The target is an HMA domain-containing protein from Sulfolobus acidocaldarius.

Target sequence: MDEFNKKEINNELRVMRFQVFDVECGNCVYKIKRALATLPDVVDINITPDFDNSKAVVILRYKGNLDKREIEEILKEISEESPYHEYKAVWES

Starting nanobody (both chains are numbered sequentially): QVQLQESGGGLVQAGGSLRLSCAASGRITSRFAFGWFRQAPGKEREFVAAIKWSGSRTNYADSVKGRFTISRDNAKNTVYLQMNSLKPEDTAVYYCAAVDFSYNTDEFSYWGQGTQVTVSS

Predicted starting complex, target first:
Amino acid sequence: MDEFNKKEINNELRVMRFQVFDVECGNCVYKIKRALATLPDVVDINITPDFDNSKAVVILRYKGNLDKREIEEILKEISEESPYHEYKAVWES
Amino acid sequence: QVQLQESGGGLVQAGGSLRLSCAASGRITSRFAFGWFRQAPGKEREFVAAIKWSGSRTNYADSVKGRFTISRDNAKNTVYLQMNSLKPEDTAVYYCAAVDFSYNTDEFSYWGQGTQVTVSS
């Protein structure tokens, strides 16, 4: 078997959890999920919406390094495409 | 179904103020958001301000931030746009719009007929 494939299997799986505000509908969830999927080394994206409170909980599973600033920047980009949505991540301390 | 009727447009001097109203008919729930858009002659329609019917969130275009205030009155089923420090550049037809998020969309789908605002120098 290829020895290089074994090295990639040993990458550490990490989890990032945050809330996103201004999430109003399924289309918001779809846009956010698509944008997050463009990030490098993301393995899984779980978004649990709470439309009554205009928010969603996001759980990302990923390998390698992922910076909170990258999340904030991608949310800013999709917000600029909307005349009225301002998606904002909120991090638990 | 929701119908929107704008009022309060007119002629005003630069530096003056004007308040637009958008009366909504039909069933309005907390899953609604309302917005104001404007279109000047020869220009694309542009976003001005938005408010969720719950009142919990407002957004403004940069060009009106600090001068315009969007608000709502639940009892009257009405959304307002208070426009202060008006400039000739604010001259446009102003449209009220609404979206019902329960239809799994975030695109405005209800529109009023528009009200003319003219700001003279």

All structures and binding outcomes here are computed predictions, with no measurements behind them.

## Candidate 1

Upon R31K+N104G+D106I, the complex is predicted to form less readily than with the starting baseline, and no reliable pose emerges. In the binder's CDR3, N104 hydrogen-bonds to the backbone of target G26, while D106 hydrogen-bonds to target N27 and H85 and forms a salt bridge with target K31. Glycine and isoleucine cannot supply these side-chain bonds, which may explain the drop. The binder's R31 (CDR1) only grazes the target, but its share cannot be separated out.

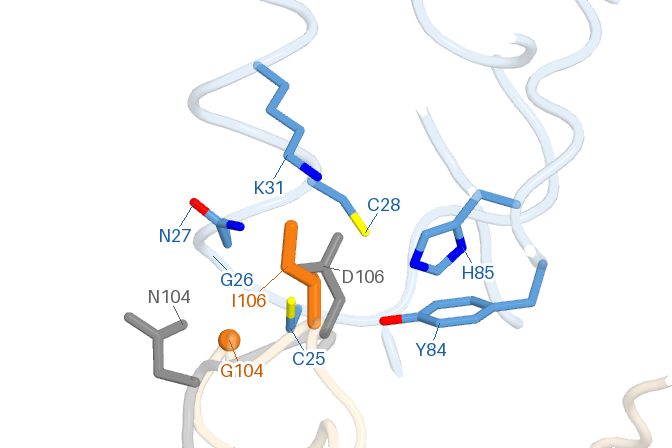
D106I and N104G, laid onto the earlier pose near target G26, N27, K31 and H85, with old side chains gray, new ones orange and target residues blue. Throughout, dashed lines are the polar contacts of just the one model drawn; the text follows the consensus of the predictions, so the two can differ.

## Candidate 2

For F108I, the model expects binding to hold. This CDR3 position rests against target Y84 with either side chain. Binder A33 and V99 gain contact with that tyrosine while D106 loses its own, so an aromatic ring seems dispensable at 108. The baseline keeps F108.

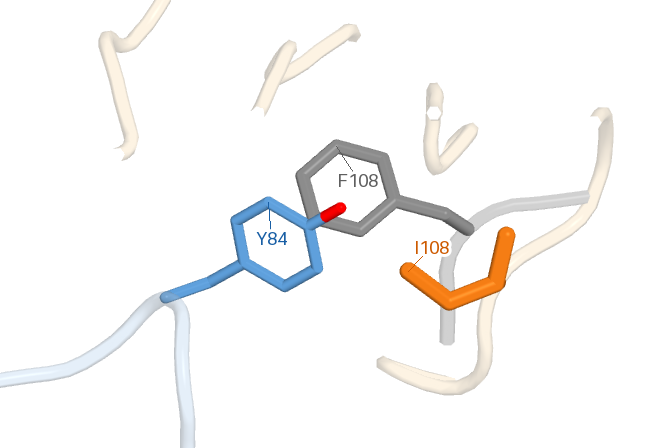
F108I beside target Y84.

## Candidate 3

One would expect the F101L variant to bind more weakly than the baseline. Binder F101, in CDR3, lies against target E24, and with leucine the binder has no dependable placement. Leucine is still hydrophobic, so the ring's broad, flat shape may be what counts.

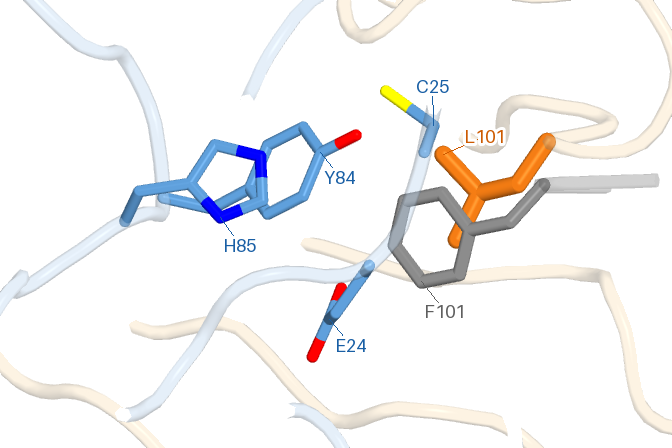
F101L near target E24, C25, Y84 and H85.

## Candidate 4

With F108V, the binder likely ranks alongside the baseline. Valine scarcely reaches target Y84, and binder D106 also loses its hold there, while V99 gains contact. Shrinking residue 108 again appears tolerated, but the mutation is not kept.

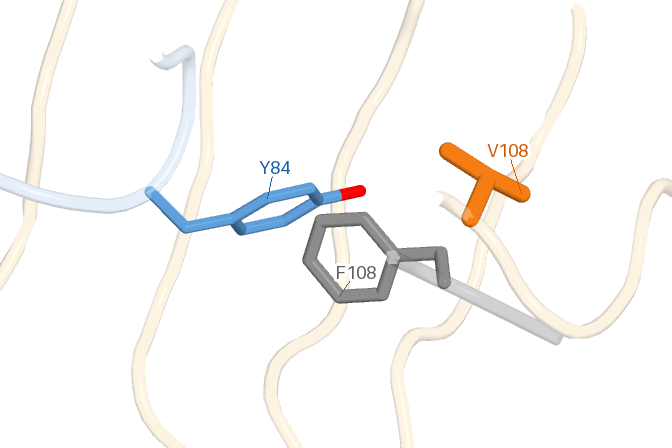
F108V beside target Y84.

## Candidate 5

The predicted effect of K52R on binding is favorable. In CDR2, the lysine forms a salt bridge with target E24 and a hydrogen bond to target S54. Arginine gives up the S54 bond but pairs with both D22 and E24, probably because its wide guanidinium group can span neighboring carboxylates. K52R joins the baseline.

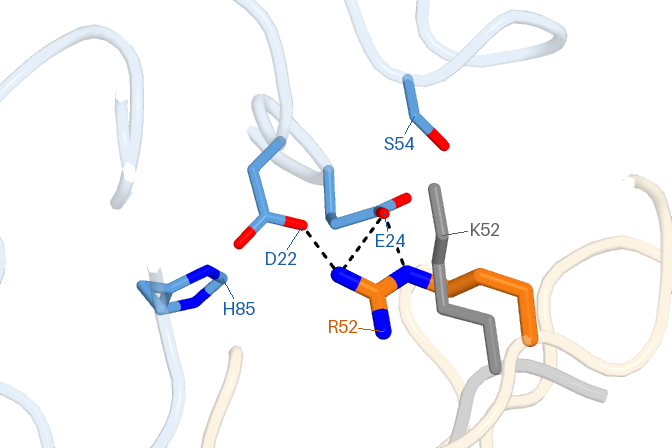
K52R among target D22, E24, S54 and H85.

## Candidate 6

With N104L in place, the binder plausibly binds much worse, and the model cannot settle on a pose. Asparagine sits against target G26 and hydrogen-bonds to its backbone. Leucine is similar in size but nonpolar, which suggests that this spot needs a hydrogen-bonding partner.

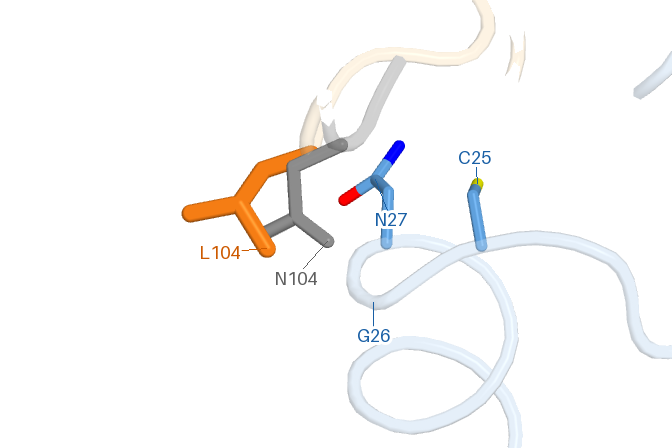
N104L near target C25, G26 and N27.

## Candidate 7

Upon F101L, now on the K52R baseline, the complex is predicted to form far less readily. The ring that leans on target E24 is gone, and again no trustworthy pose results. Arginine at binder position 52 does not seem to make up for it.

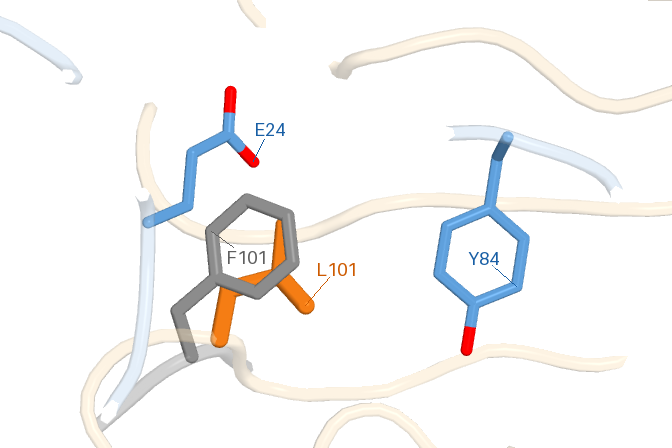
F101L near target E24 and Y84.

## Candidate 8

For N104R, the model expects binding to fall sharply and finds no convincing pose. Arginine can hydrogen-bond, so polarity alone seems insufficient. Its length or positive charge may be unsuitable where the short asparagine meets the backbone of target G26.

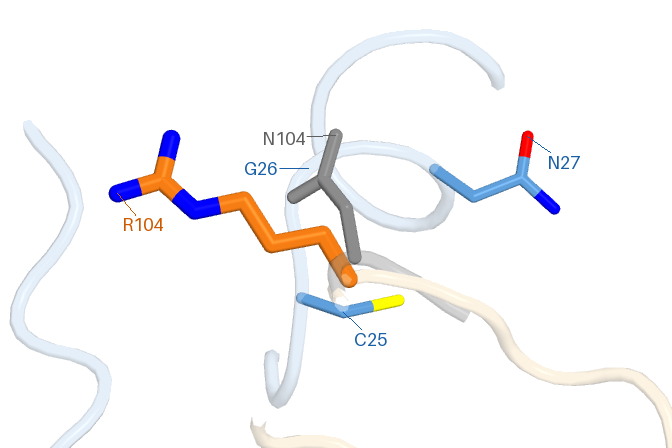
N104R near target C25, G26 and N27.

## Candidate 9

One would expect the Y103D+N104D+F108T variant to bind more tightly than the baseline. Within CDR3, D104 keeps the bond to the target's G26 backbone, T108 hydrogen-bonds to target Y84 in place of the old ring contact, and residue 103 has no lasting contact before or after. Binder A33 and A50 settle against Y84 and framework F37 against target P83, while F47 and N59 let go of Y84. No mutation can be credited alone, and all three are carried forward.

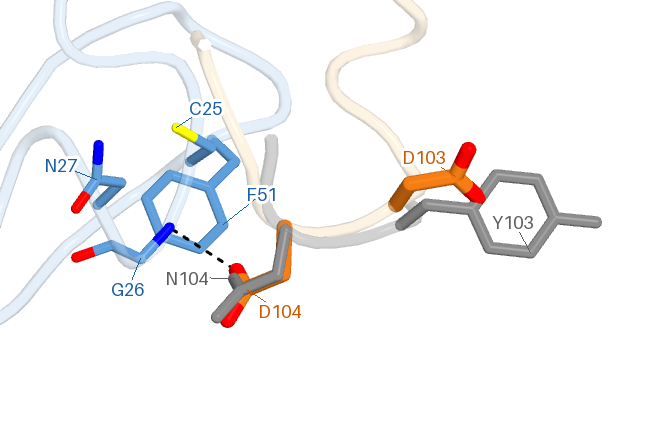
N104D and Y103D near target C25, G26, N27 and F51.

## Candidate 10

With R52F+D106N+E107Y, the binder likely ranks far below the baseline and has no well-defined pose. The mutations remove the charges through which binder R52 pairs with target D22 and E24, and binder D106 with target K31. Those losses are likelier causes than the change at E107 (CDR3), which only brushes target N27.

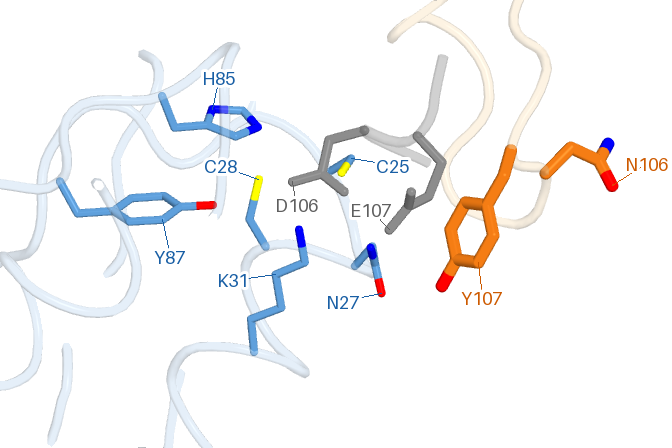
D106N and E107Y, laid onto the earlier pose near target N27, K31, H85 and Y87.

## Candidate 11

The predicted effect of N59K on binding is favorable. This CDR2 asparagine only skims target residues P83 to E86. Lysine hydrogen-bonds to the backbone of target S79, S82 and H85 and forms a salt bridge with E86. Its long reach and positive tip probably suit the carbonyls exposed where a helix gives way to a loop. Binder R31 also gains a salt bridge with target E24, and N59K enters the baseline.

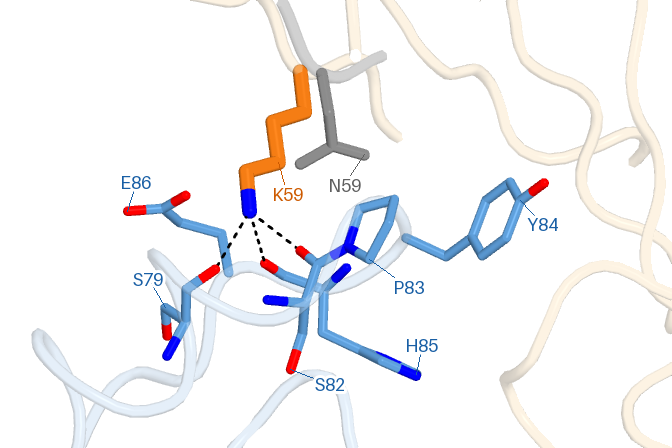
N59K among target S79, S82, H85 and E86.

## Candidate 12

With K59E+V99E+F101N in place, the binder plausibly binds much worse, with no credible pose. Glutamate at 59 would face target E86 and backbone carbonyls with an unsuitable charge. In CDR3, polar side chains replace V99, which touches target Y84, and F101, which now lies against target E24, Y84 and H85. Any of these could contribute.

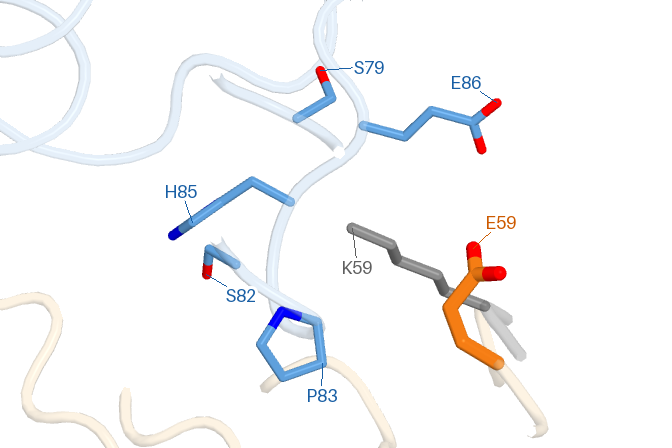
K59E near target S79, S82, H85 and E86.

## Candidate 13

Upon T108R, the complex is predicted to form far less readily. Threonine's hydrogen bond to target Y84 disappears, and arginine finds no stable partner. Binder D104 and D106 also lose their bonds to target G26 and N27. Since neutral residues of various sizes fit at 108, a long, charged one may unsettle CDR3.

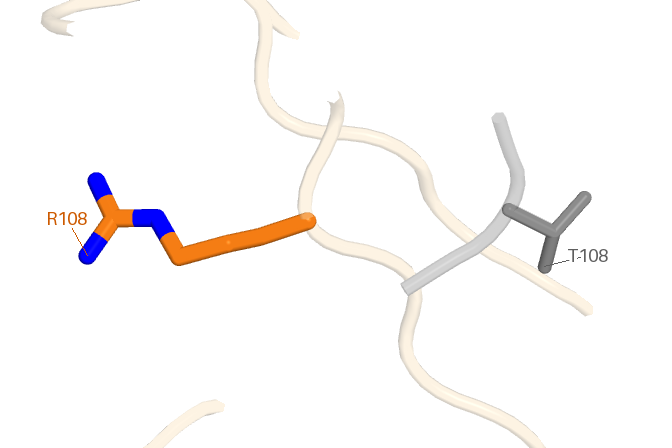
T108R, with the old binder laid onto the new pose and no target residue close enough to draw.

## Candidate 14

For F34W+R52Y+D104M, the model expects a steep fall in binding and cannot place the binder reliably. Tyrosine lacks the charge that binder R52 offers target D22 and E24, and methionine cannot reproduce the bond from binder D104 to target G26. F34 (CDR1) hardly meets target Y84, so contacts say little about the tryptophan's part.

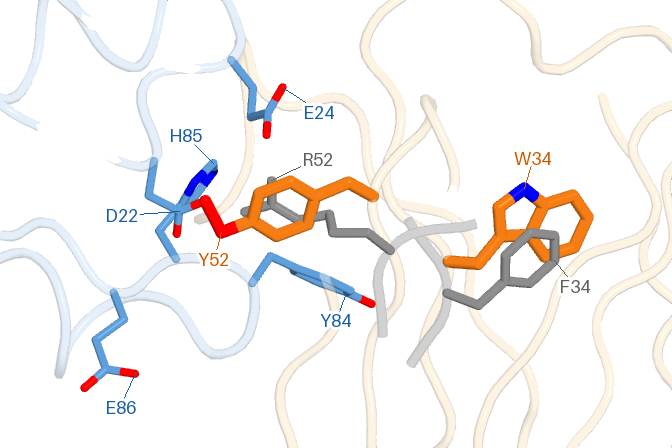
R52Y and F34W near target D22, E24, Y84 and H85.

## Candidate 15

One would expect the G35Y+A98D+F101L variant to bind far more weakly than the baseline, and its pose is unresolved. Binder G35 (CDR1) and A98 (CDR3) are at the fringe of target Y84, where bulk or charge may fit poorly. F101L is unfavorable alone on earlier baselines, however, so the other two cannot be judged.

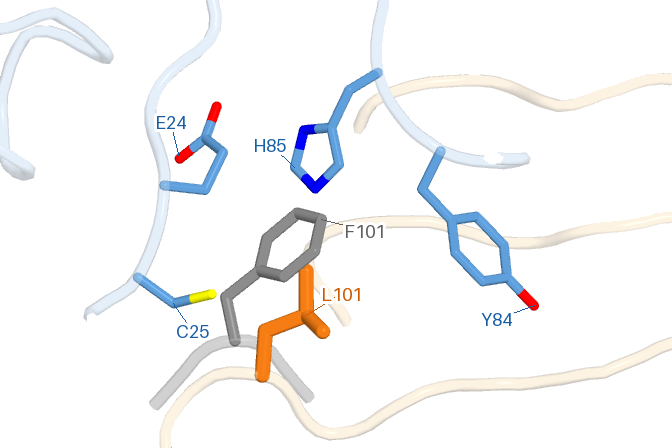
F101L, laid onto the earlier pose near target E24, C25, Y84 and H85.

## Candidate 16

With R57Y+D104E+D106N, the binder likely ranks far below the baseline. In CDR2, residue 57 trades a salt bridge with target D22 for simple contact with target E86. The longer E104 loses the bond to target G26. N106 still hydrogen-bonds to target H85, but loses the N27 bond and the K31 salt bridge. Even these conservative CDR3 changes shed polar contacts, though their cost cannot be separated from that of R57Y.

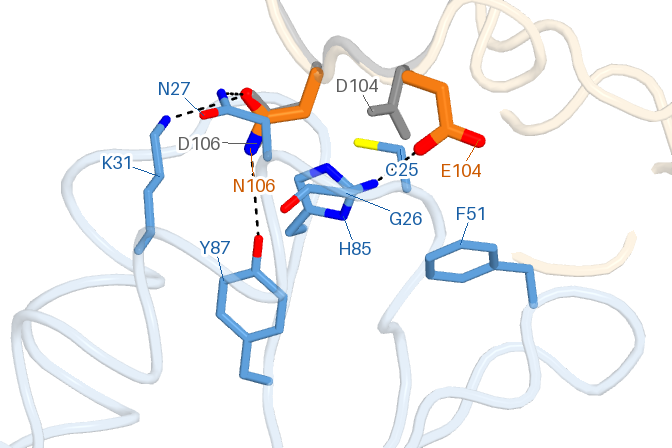
D106N and D104E near target G26, N27, K31 and H85.

## Candidate 17

The predicted effect of R31I on binding is strongly unfavorable. Binder R31 by now engages target E24 through a salt bridge and a backbone hydrogen bond, whereas isoleucine keeps no regular contact. Binder F32 moves against target E24 and H85, but F101 leaves E24 and Y84, and K59 loses target E86. The arginine seems to help position the wider interface.

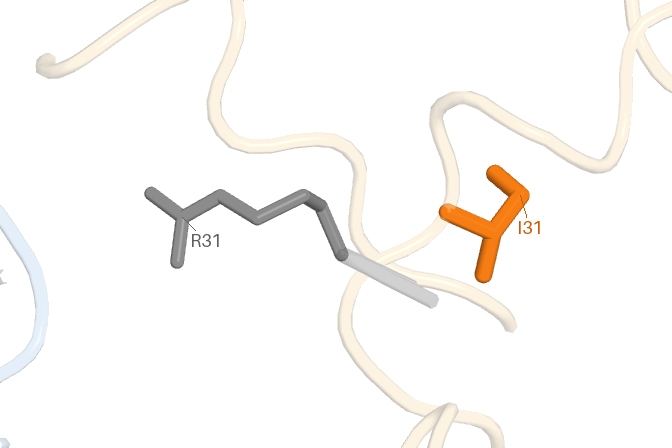
R31I, with the old binder laid onto the new pose and no target residue close enough to draw.

## Candidate 18

With S56G in place, the binder plausibly binds about the same. Neither residue at this CDR2 position stays in touch with the target, which fits the neutral result. The baseline keeps S56.

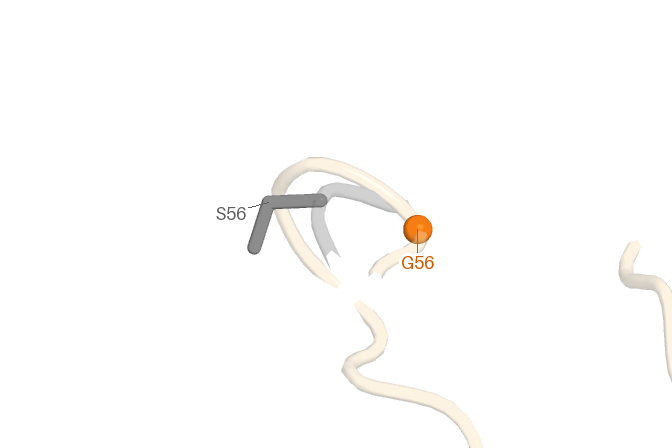
S56G, with the old binder laid onto the new pose and no target residue close enough to draw.

## What the predictions favor

The best design carries K52R+N59K+Y103D+N104D+F108T. It is predicted to bind far better than the start, and its modelled interface is moderately confident.

Final sequence: QVQLQESGGGLVQAGGSLRLSCAASGRITSRFAFGWFRQAPGKEREFVAAIRWSGSRTKYADSVKGRFTISRDNAKNTVYLQMNSLKPEDTAVYYCAAVDFSDDTDETSYWGQGTQVTVSS

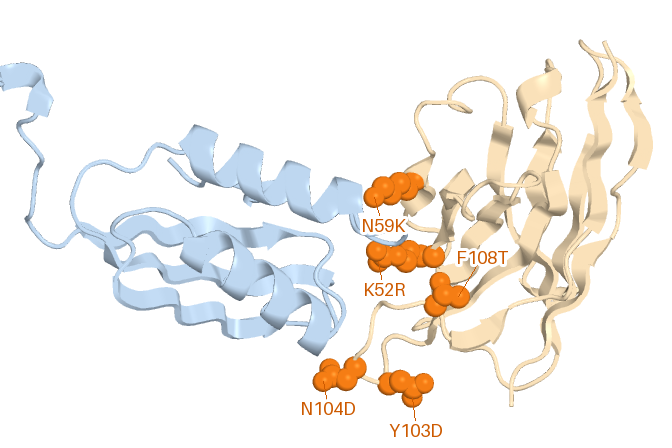
The whole final complex, with the target pale blue, the binder pale orange and side chains that differ from the start as orange spheres.

The predictions favor long, positive side chains facing the target's acidic loop residues: arginines at binder positions 31, 52 and 57 around D22 and E24, and lysine at 59 for E86 and the nearby backbone. Single mutations support 31, 52 and 59, while 57 is tested only in combination.

Toward the start of the target helix at G26, they favor short polar residues: aspartate or asparagine at binder position 104, and aspartate at 106 to meet target N27, K31 and H85.

Target P83 and Y84 suit a largely nonpolar surface, supplied by binder A33, F37, F47, A50 and V99, with phenylalanine at 101 also covering target E24 and H85. Binder position 108 accepts various neutral residues, including a threonine that hydrogen-bonds to Y84.

The changes to avoid, on these predictions, are stripping the paired charges, replacing the ring at 101, putting a long or nonpolar side chain at 104, and placing arginine at 108.